The starting design is a nanobody modelled against the YjcQ protein. Its long CDR3 lies along a target loop and the neighbouring helix, CDR1 sits at the end of that helix, and CDR2 and several framework residues cover a largely hydrophobic patch nearby.

Target sequence: MVDIQLTKDADALICLLYKQYCAKLKDGVPKSQAKMFGSSEDIHQTIAPKWSFENVDETCRELHRAGLIECRYGDDIVWFVQLSDLGVIYMENRFKEGLKSVLEYLNKIRNVLPI

Starting nanobody sequence: EVQLVESGGGVVQPGGSLRLSCAASGFTLSDYHTYWYRQAAGIERELIASITASGAIIYVDSVKGRFTISRDNSENTMYLQMNSLRAEDTGLYYCARNIQPPNDDSPSYSDDFGYWGQGTLVTVSS

In silico complex, binder last:
């Protein structure tokens, strides 16, 4: 079995997406809606504004190659980004306490976050 | 036309084994992320195993060590070897693939939101 391995940027981004997912669930948003993040342009503007757009877009493509997000490609960007079922399971296994444990991890790595 | 056809389901006793097949047509399996899901009566489908396009394999905890996913690219077929079967493994087993090929930057113009087979029934009972 081959484990999913992520670059530092991909690790940071998937943790930020998962944090938002967990926060939406806590606020009562249905799972199907909570998984949705829009385009790589939306993610750049709202989630990872300190990175260049090119880095955000490539990092989304890395997460897609790893199977952690679903998406479509078009117009030189990534569209319809959502956490995949595999991505949710992967992150649930990593962060057993959900929002609490992902927030603790994000604070630990705060110096490399794209926010 | 994209099709996925599951086969190999049946009735087995607890502790038994089955091998499921997912024959794909209209696309190349190794270009996509592919999955096995199962659905017990009255429950939503659950992901149980996956192979990414690059060949990474992931299982949910409930099947780790008992189930093995594999792919034969020459036959364009994905398999699920199920060993040490339990009553809770009873259900309808589906294979599926994602929409966008992850290693191809070409736009996806498909209107489909996912590709699924019709399922093959596995019953584990004494």
């Amino acid at each position: 079995m081959v484990d999913i391995q992520l670059t530092k940027d991909a690790d940071a981004l998937i943790c930020l997406l998962y944090k938002q997912y967990c926060a939406k669930l806590k606020d009562g948003v249905p799972k199907s809606q909570a998984k949705m993040f829009g385009s790589s342009e939306d993610i750049h503007q709202t989630i990872a504004p300190k990175w260049s757009f090119e880095n955000v877009d490539e990092t989304c493509r890395e997460l897609h190659r790893a199977g952690l997000i679903e998406c479509r490609y078009g117009d030189d960007i990534v569209w319809f980004v959502q956490l995949s079922d595999l991505g949710v399971i992967y992150m649930e296994n990593r962060f057993k306490e959900g929002l609490k444990s992902v927030l603790e991890y994000l604070n630990k790595i705060r110096n490399v976050l794209p926010i | 036309e994209v099709q996925l056809v599951e086969s190999g389901g049946g009735v087995v006793q607890p502790g038994g084994s089955l091998r499921l097949s997912c024959a794909a047509s209209g696309f190349t399996l190794s270009d996509y992320h592919t999955y096995w899901y199962r659905q017990a009566a009255g429950i939503e489908r659950e992901l149980i195993a996956s192979i990414t396009a690059s060949g990474a394999i992931i299982y949910v905890d409930s099947v780790k060590g008992r189930f093995t996913i594999s792919r034969d690219n020459s036959e364009n077929t994905m398999y699920l070897q199920m060993n040490s079967l339990r009553a809770e493994d009873t259900g309808l087993y589906y294979c599926a693939r994602n929409i966008q090929p992850p290693n191809d930057d070409s736009p996806s113009y498909s209107d489909d939101f996912g590709y699924w087979g019709q399922g093959t029934l596995v019953t584990v009972s004494s």

Every structure and every effect on binding described here is computed, not measured. Residues are numbered sequentially along each chain, without an antibody numbering scheme.

In CDR3, Gln100, Ser108, Ser110 and Asp112 hydrogen-bond to the target loop at Arg72 and Tyr73, mostly through backbone atoms. Binder Pro102 rests against target His64 and Arg65, and binder Asp105 forms a salt bridge with target Arg61. On the other side, binder Leu47 and Ile58 meet at target Leu86, while binder Tyr37 hydrogen-bonds to target Asp85. Each variant is compared with its parent, the best design up to that point, and all substitutions are in the binder.

The T52K and S110E variant is predicted to lose much of its affinity for the target. In the parent, Thr52 of CDR2 only grazes target Ala66 and Leu86, and the backbone of Ser110 hydrogen-bonds to target Arg72. The variant has no reliable bound structure, so its contacts are unknown. A charged lysine may be costly beside those nonpolar side chains, but the effects of the two substitutions cannot be separated. Neither is kept.

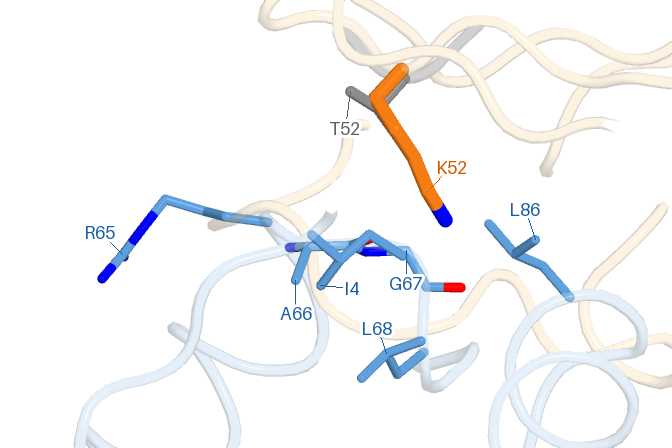
T52K overlaid on the parent's pose near target Ile4, Ala66 and Leu86, with the old side chain in gray, the new one in orange and target residues in blue. Throughout, dashed lines are the polar contacts of just the one model drawn; a bond that most other predictions lack is treated as absent in the text.

I58Y and D112W on the binder send predicted binding far down from the parent. Ile58 in CDR2 normally nestles against target Ile4 and Leu86, while Asp112 offers its backbone to target Arg72. Both positions receive bulky aromatic rings, and the nanobody can no longer be placed with confidence. Crowding at either site is a plausible cause, and the starting design remains the parent.

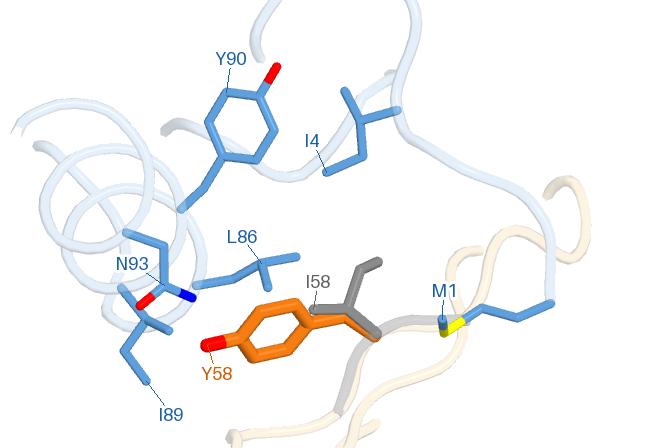
I58Y overlaid on the parent's pose, with target Met1, Ile4, Leu86 and Ile89.

With N98S and S110P in place, modelled binding falls steeply. In the parent's CDR3, Asn98 lies at the edge of contact with target His64 and Glu70, and Ser110 makes its backbone bond to Arg72. Proline restricts the backbone and lacks an amide hydrogen, so it could distort this stretch. That is only an inference, since Asn98 changes too and no dependable complex emerges. The pair is dropped.

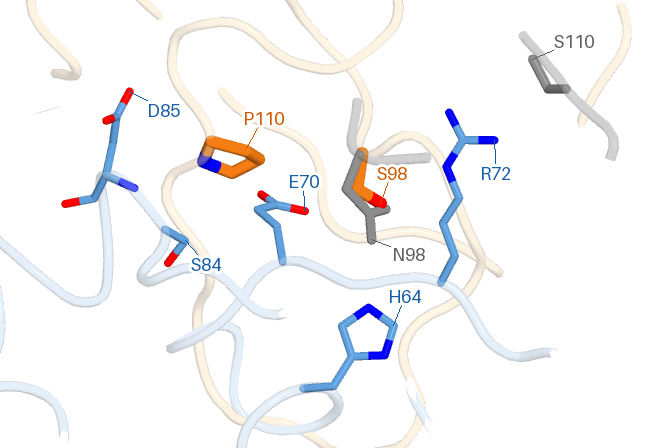
N98S and S110P superimposed on the parent's pose, with target His64, Glu70 and Arg72.

N103Y is computed to be strongly affinity-reducing and is set aside. Asn103 in CDR3 merely brushes target Arg65, yet with tyrosine there the nanobody finds no convincing position on the target. The loss of so light a contact does not explain the result.

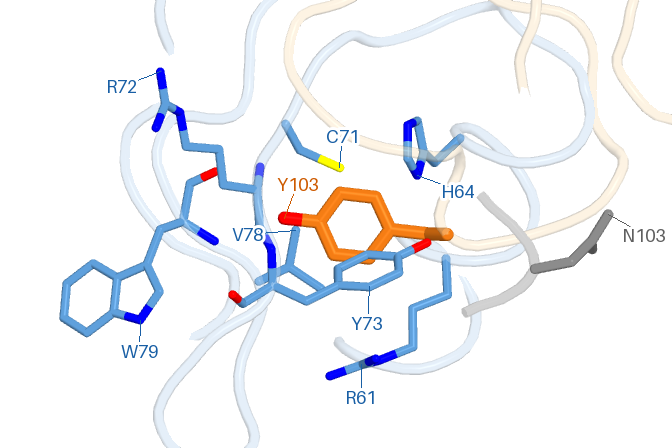
N103Y overlaid on the parent's pose, with target Arg61, His64, Tyr73 and Trp79.

With S108Y, affinity for the target is expected to decrease sharply. Ser108 in CDR3 pairs backbone to backbone with target Tyr73. Such a bond does not require serine, but it does require the loop to be in the right place, and a large ring might disturb that in this parent. The variant's pose is too uncertain to check, and the parent stands.

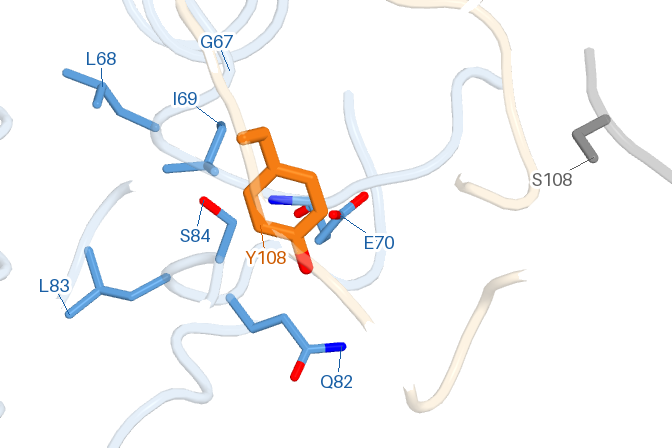
S108Y superimposed on the parent's pose, with target Leu68, Glu70, Gln82 and Ser84.

P101E leaves the binder's predicted hold on the target far looser than the parent's. Pro101 has only glancing contact with target His64 and Tyr73, but it sits between Gln100 and Pro102, which both engage the target. Its rigidity may help position those neighbours, a job a flexible glutamate would do poorly. No trustworthy pose is found, and the proline stays.

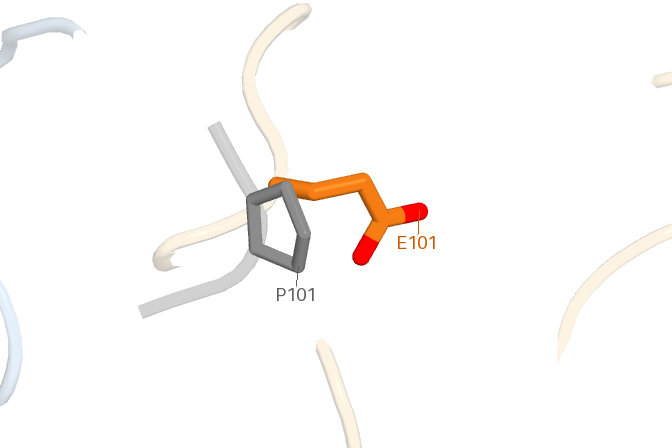
P101E, with no target residue near enough to be drawn.

The D104I variant is predicted to lose a great deal of affinity. Asp104 in CDR3 scarcely reaches target Tyr73, and the variant cannot be placed reliably, so the contacts offer no explanation. Aspartate often suits tight turns that a branched, hydrophobic isoleucine does not, which may matter here. The substitution is discarded.

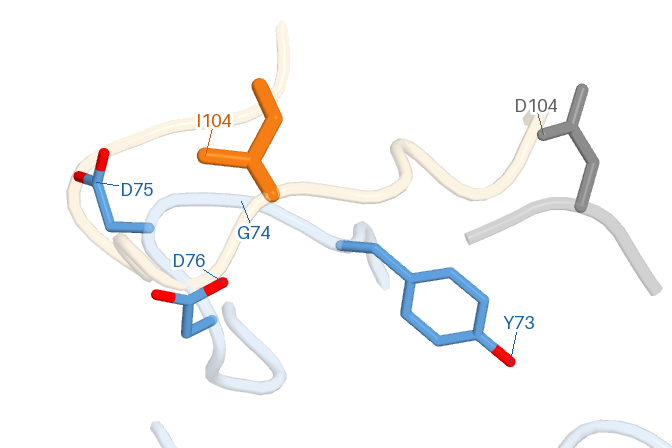
D104I overlaid on the parent's pose, beside the target loop from Tyr73 to Asp76.

I58T on the binder brings computed binding far below the parent's. Threonine keeps the branched shape of isoleucine but is smaller and carries a hydroxyl, a poor trade against target Ile4 and Leu86. The variant has no well-defined binding mode. Because this substitution stands alone, it suggests more directly than the earlier tyrosine variant that position 58 needs a well-fitted nonpolar side chain. Ile58 is retained.

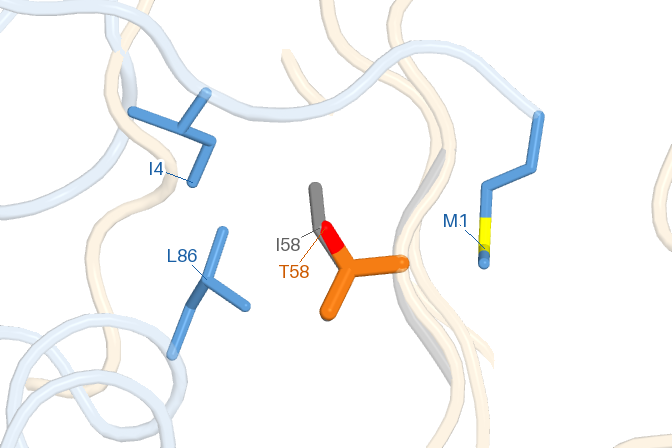
I58T superimposed on the parent's pose, with target Met1, Ile4 and Leu86.

With D105E and S108Y in place, predicted binding rises. Asp105 pairs only with target Arg61, whereas Glu105, longer by a methylene, forms salt bridges with Arg61 and Arg65 and lies against Arg61 and Tyr73. Tyr108 gives up the serine's backbone bond and only skims target Arg72 and Tyr73. Since S108Y alone fares so badly, D105E is what makes the tyrosine acceptable, perhaps by anchoring CDR3 on the basic face of the helix. Whether glutamate would help on its own is untested. Both substitutions pass into the new parent.

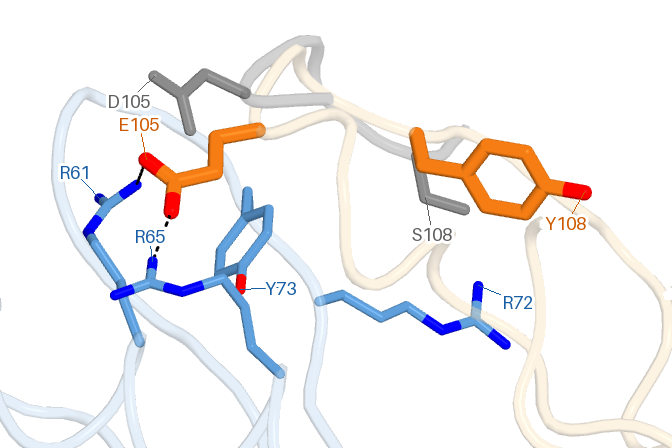
D105E and S108Y, with target Arg61, Arg65, Arg72 and Tyr73.

T52I comes out of the prediction as affinity-enhancing. Where threonine hardly meets target Ala66 and Leu86, isoleucine settles against target Ile4. A nonpolar side chain probably suits this greasy patch better, a reading consistent with the poor result of the variant carrying lysine here. Elsewhere, binder Tyr35 gains contact with target Leu86, and binder Tyr108 and Phe113 with target Arg72, while Gln100 loses its packing against target His64 and Tyr73. Ile52 is carried forward.

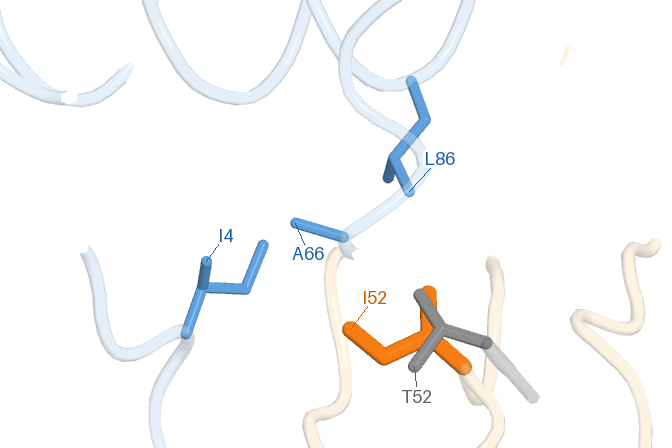
T52I, with target Ile4, Ala66 and Leu86.

When N103Y is made on this parent, affinity is expected to increase. Tyr103 lies against target Arg65, which asparagine only brushes, and aromatic rings are generally good partners for arginine's flat, charged end. The nanobody also shifts. Its His33 trades hydrogen bonds to the backbone of target Arg65 and Gly67 for one to the backbone of His64, and leans on Arg65. Binder Ile52 meets target Ala66, and Tyr35 leaves target Leu86.

The same substitution is very damaging in the starting design, so its predicted benefit depends on one or more of D105E, S108Y and T52I. A result at one position belongs to the sequence in which it is obtained. Tyr103 joins the parent.

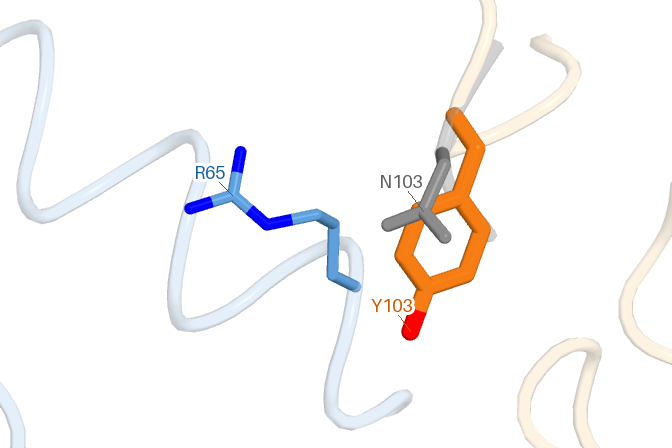
N103Y beside target Arg65.

D104L leaves the modelled hold on the target looser. Leucine, like aspartate, makes only marginal contact with target Tyr73, so the added hydrophobic surface finds little to cover. The pose moves: binder His33 switches its hydrogen bond from the backbone of target His64 to that of Arg65, Ile52 moves from target Ala66 to Ile4, and Tyr35 returns to target Leu86. As with isoleucine at 104, the cost may come through loop shape. Asp104 stays.

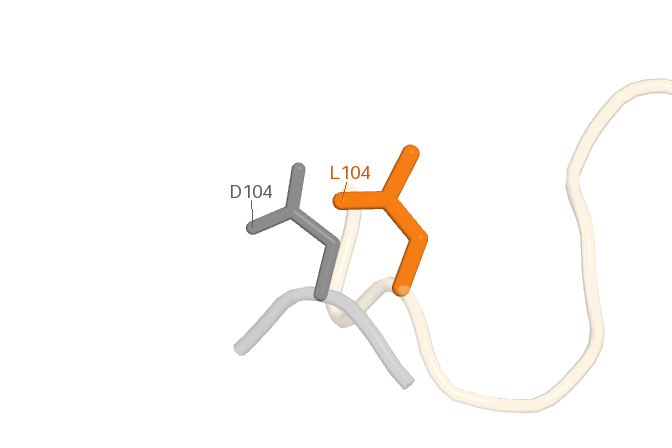
D104L, with no target residue close enough to appear.

The Q100R variant is predicted to keep roughly the affinity of the parent. Gln100 fits among target His64, Arg72 and Tyr73 and hydrogen-bonds to the Tyr73 backbone, while arginine makes no lasting contact at all. Meanwhile, binder His33 exchanges its contacts for hydrogen bonds to the backbone of target Arg65 and Gly67, and Tyr35 picks up target Leu86. These adjustments may offset the loss, so a well-connected residue need not be indispensable. With no clear gain, the parent is unchanged.

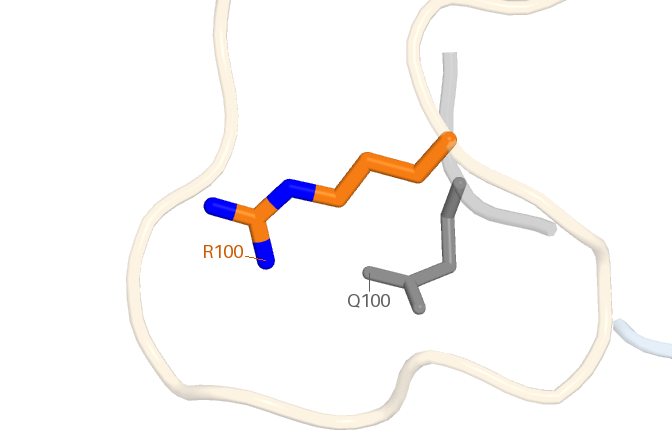
Q100R, with the parent laid onto the variant's pose and no target residue near enough to be drawn.

P102W and Y109K on the binder drive predicted binding far down. Pro102 sits against target His64 and Arg65, with its backbone hydrogen-bonded to Tyr73, whereas tryptophan keeps only a faint contact with Arg65. Position 109 has no stable target contact as either tyrosine or lysine. The pose shifts and, among other changes, binder Asn98 loses a hydrogen bond to target His64 and Ile99 comes off target Arg72. Losing the proline is the more visible explanation, but an effect of Lys109 on the loop cannot be excluded. Neither substitution is kept.

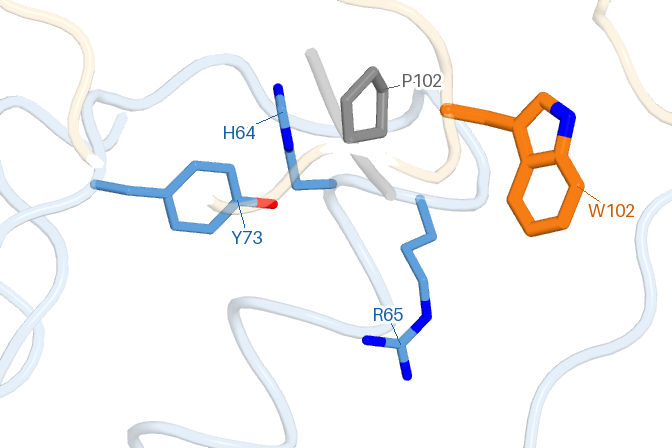
P102W, with target His64, Arg65 and Tyr73.

With Y103R in place, computed binding falls drastically. The ring that rests on target Arg65 is replaced by a positive charge, next to a helix that also presents Arg61. Lost packing and charge repulsion are both reasonable explanations, though there is no credible bound structure in which to inspect them. Tyr103 remains.

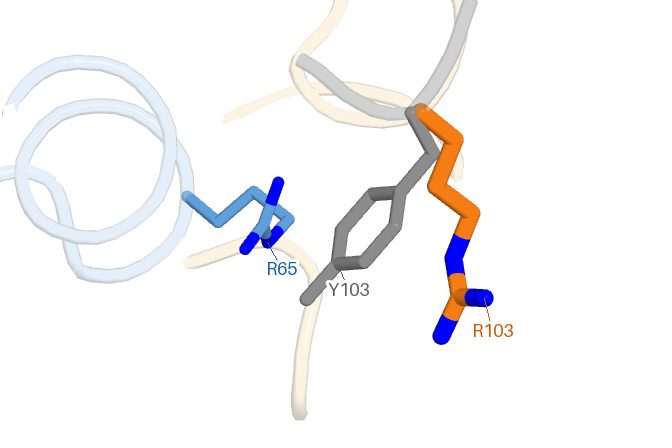
Y103R, shown with target Arg65.

Given I99F and Y103H together, affinity is expected to decrease greatly. Phe99 contacts target Arg72 as isoleucine does, but His103 hardly reaches target Arg65. Binder Pro107 also loses target Gly74, although Gln100 gains a backbone hydrogen bond to target His64 and Tyr108 gains contact with Arg72. Weaker packing at 103 would agree with the arginine result, but the bulkier residue at 99 may share the blame. The parent is retained.

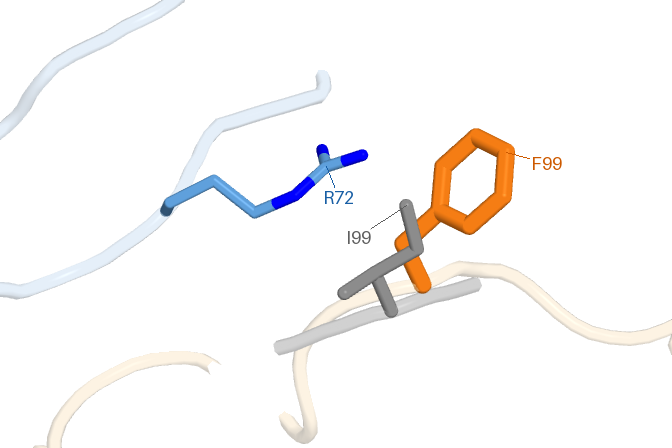
I99F beside target Arg72.

The best design overall carries T52I, N103Y, D105E and S108Y. It is predicted to bind far better than the starting design, and its interface is modelled with confidence.

Final nanobody sequence: EVQLVESGGGVVQPGGSLRLSCAASGFTLSDYHTYWYRQAAGIERELIASIIASGAIIYVDSVKGRFTISRDNSENTMYLQMNSLRAEDTGLYYCARNIQPPYDESPYYSDDFGYWGQGTLVTVSS

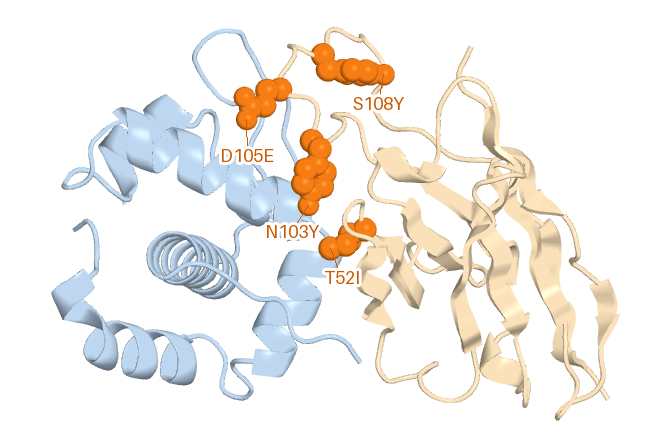
The whole final complex, with the target in pale blue, the binder in pale orange and the side chains that differ from the start as orange spheres.

On the target's hydrophobic patch, the predictions favor aliphatic side chains: binder Ile52 against Ala66, Ile58 against Leu86, and Leu47 against Leu86 and Ile89, with binder Tyr37 hydrogen-bonding to target Asp85 alongside. Around target His64 and Arg65, they favor polar partners at binder His33 and Asn98, a compact proline at 102 and, with the other substitutions present, tyrosine at 103. Glutamate at 105 is favored together with tyrosine at 108, although the reason is unsettled: in the final model its salt bridges are absent and it lies near the like-charged target Glu58.

Along the target's Arg72 to Gly74 loop, the shape of CDR3 appears to matter most. Binder Ile99 and Pro107 supply packing, positions 102, 108, 110 and 112 bond through their backbones, and position 100 tolerates either glutamine or arginine. The predictions argue against a small polar residue at 58, a positive charge at 103, aliphatic replacements for Asp104 and glutamate in place of Pro101. Those last two positions hardly contact the target, so residues that may hold the loop in shape deserve as much care as those that form the interface.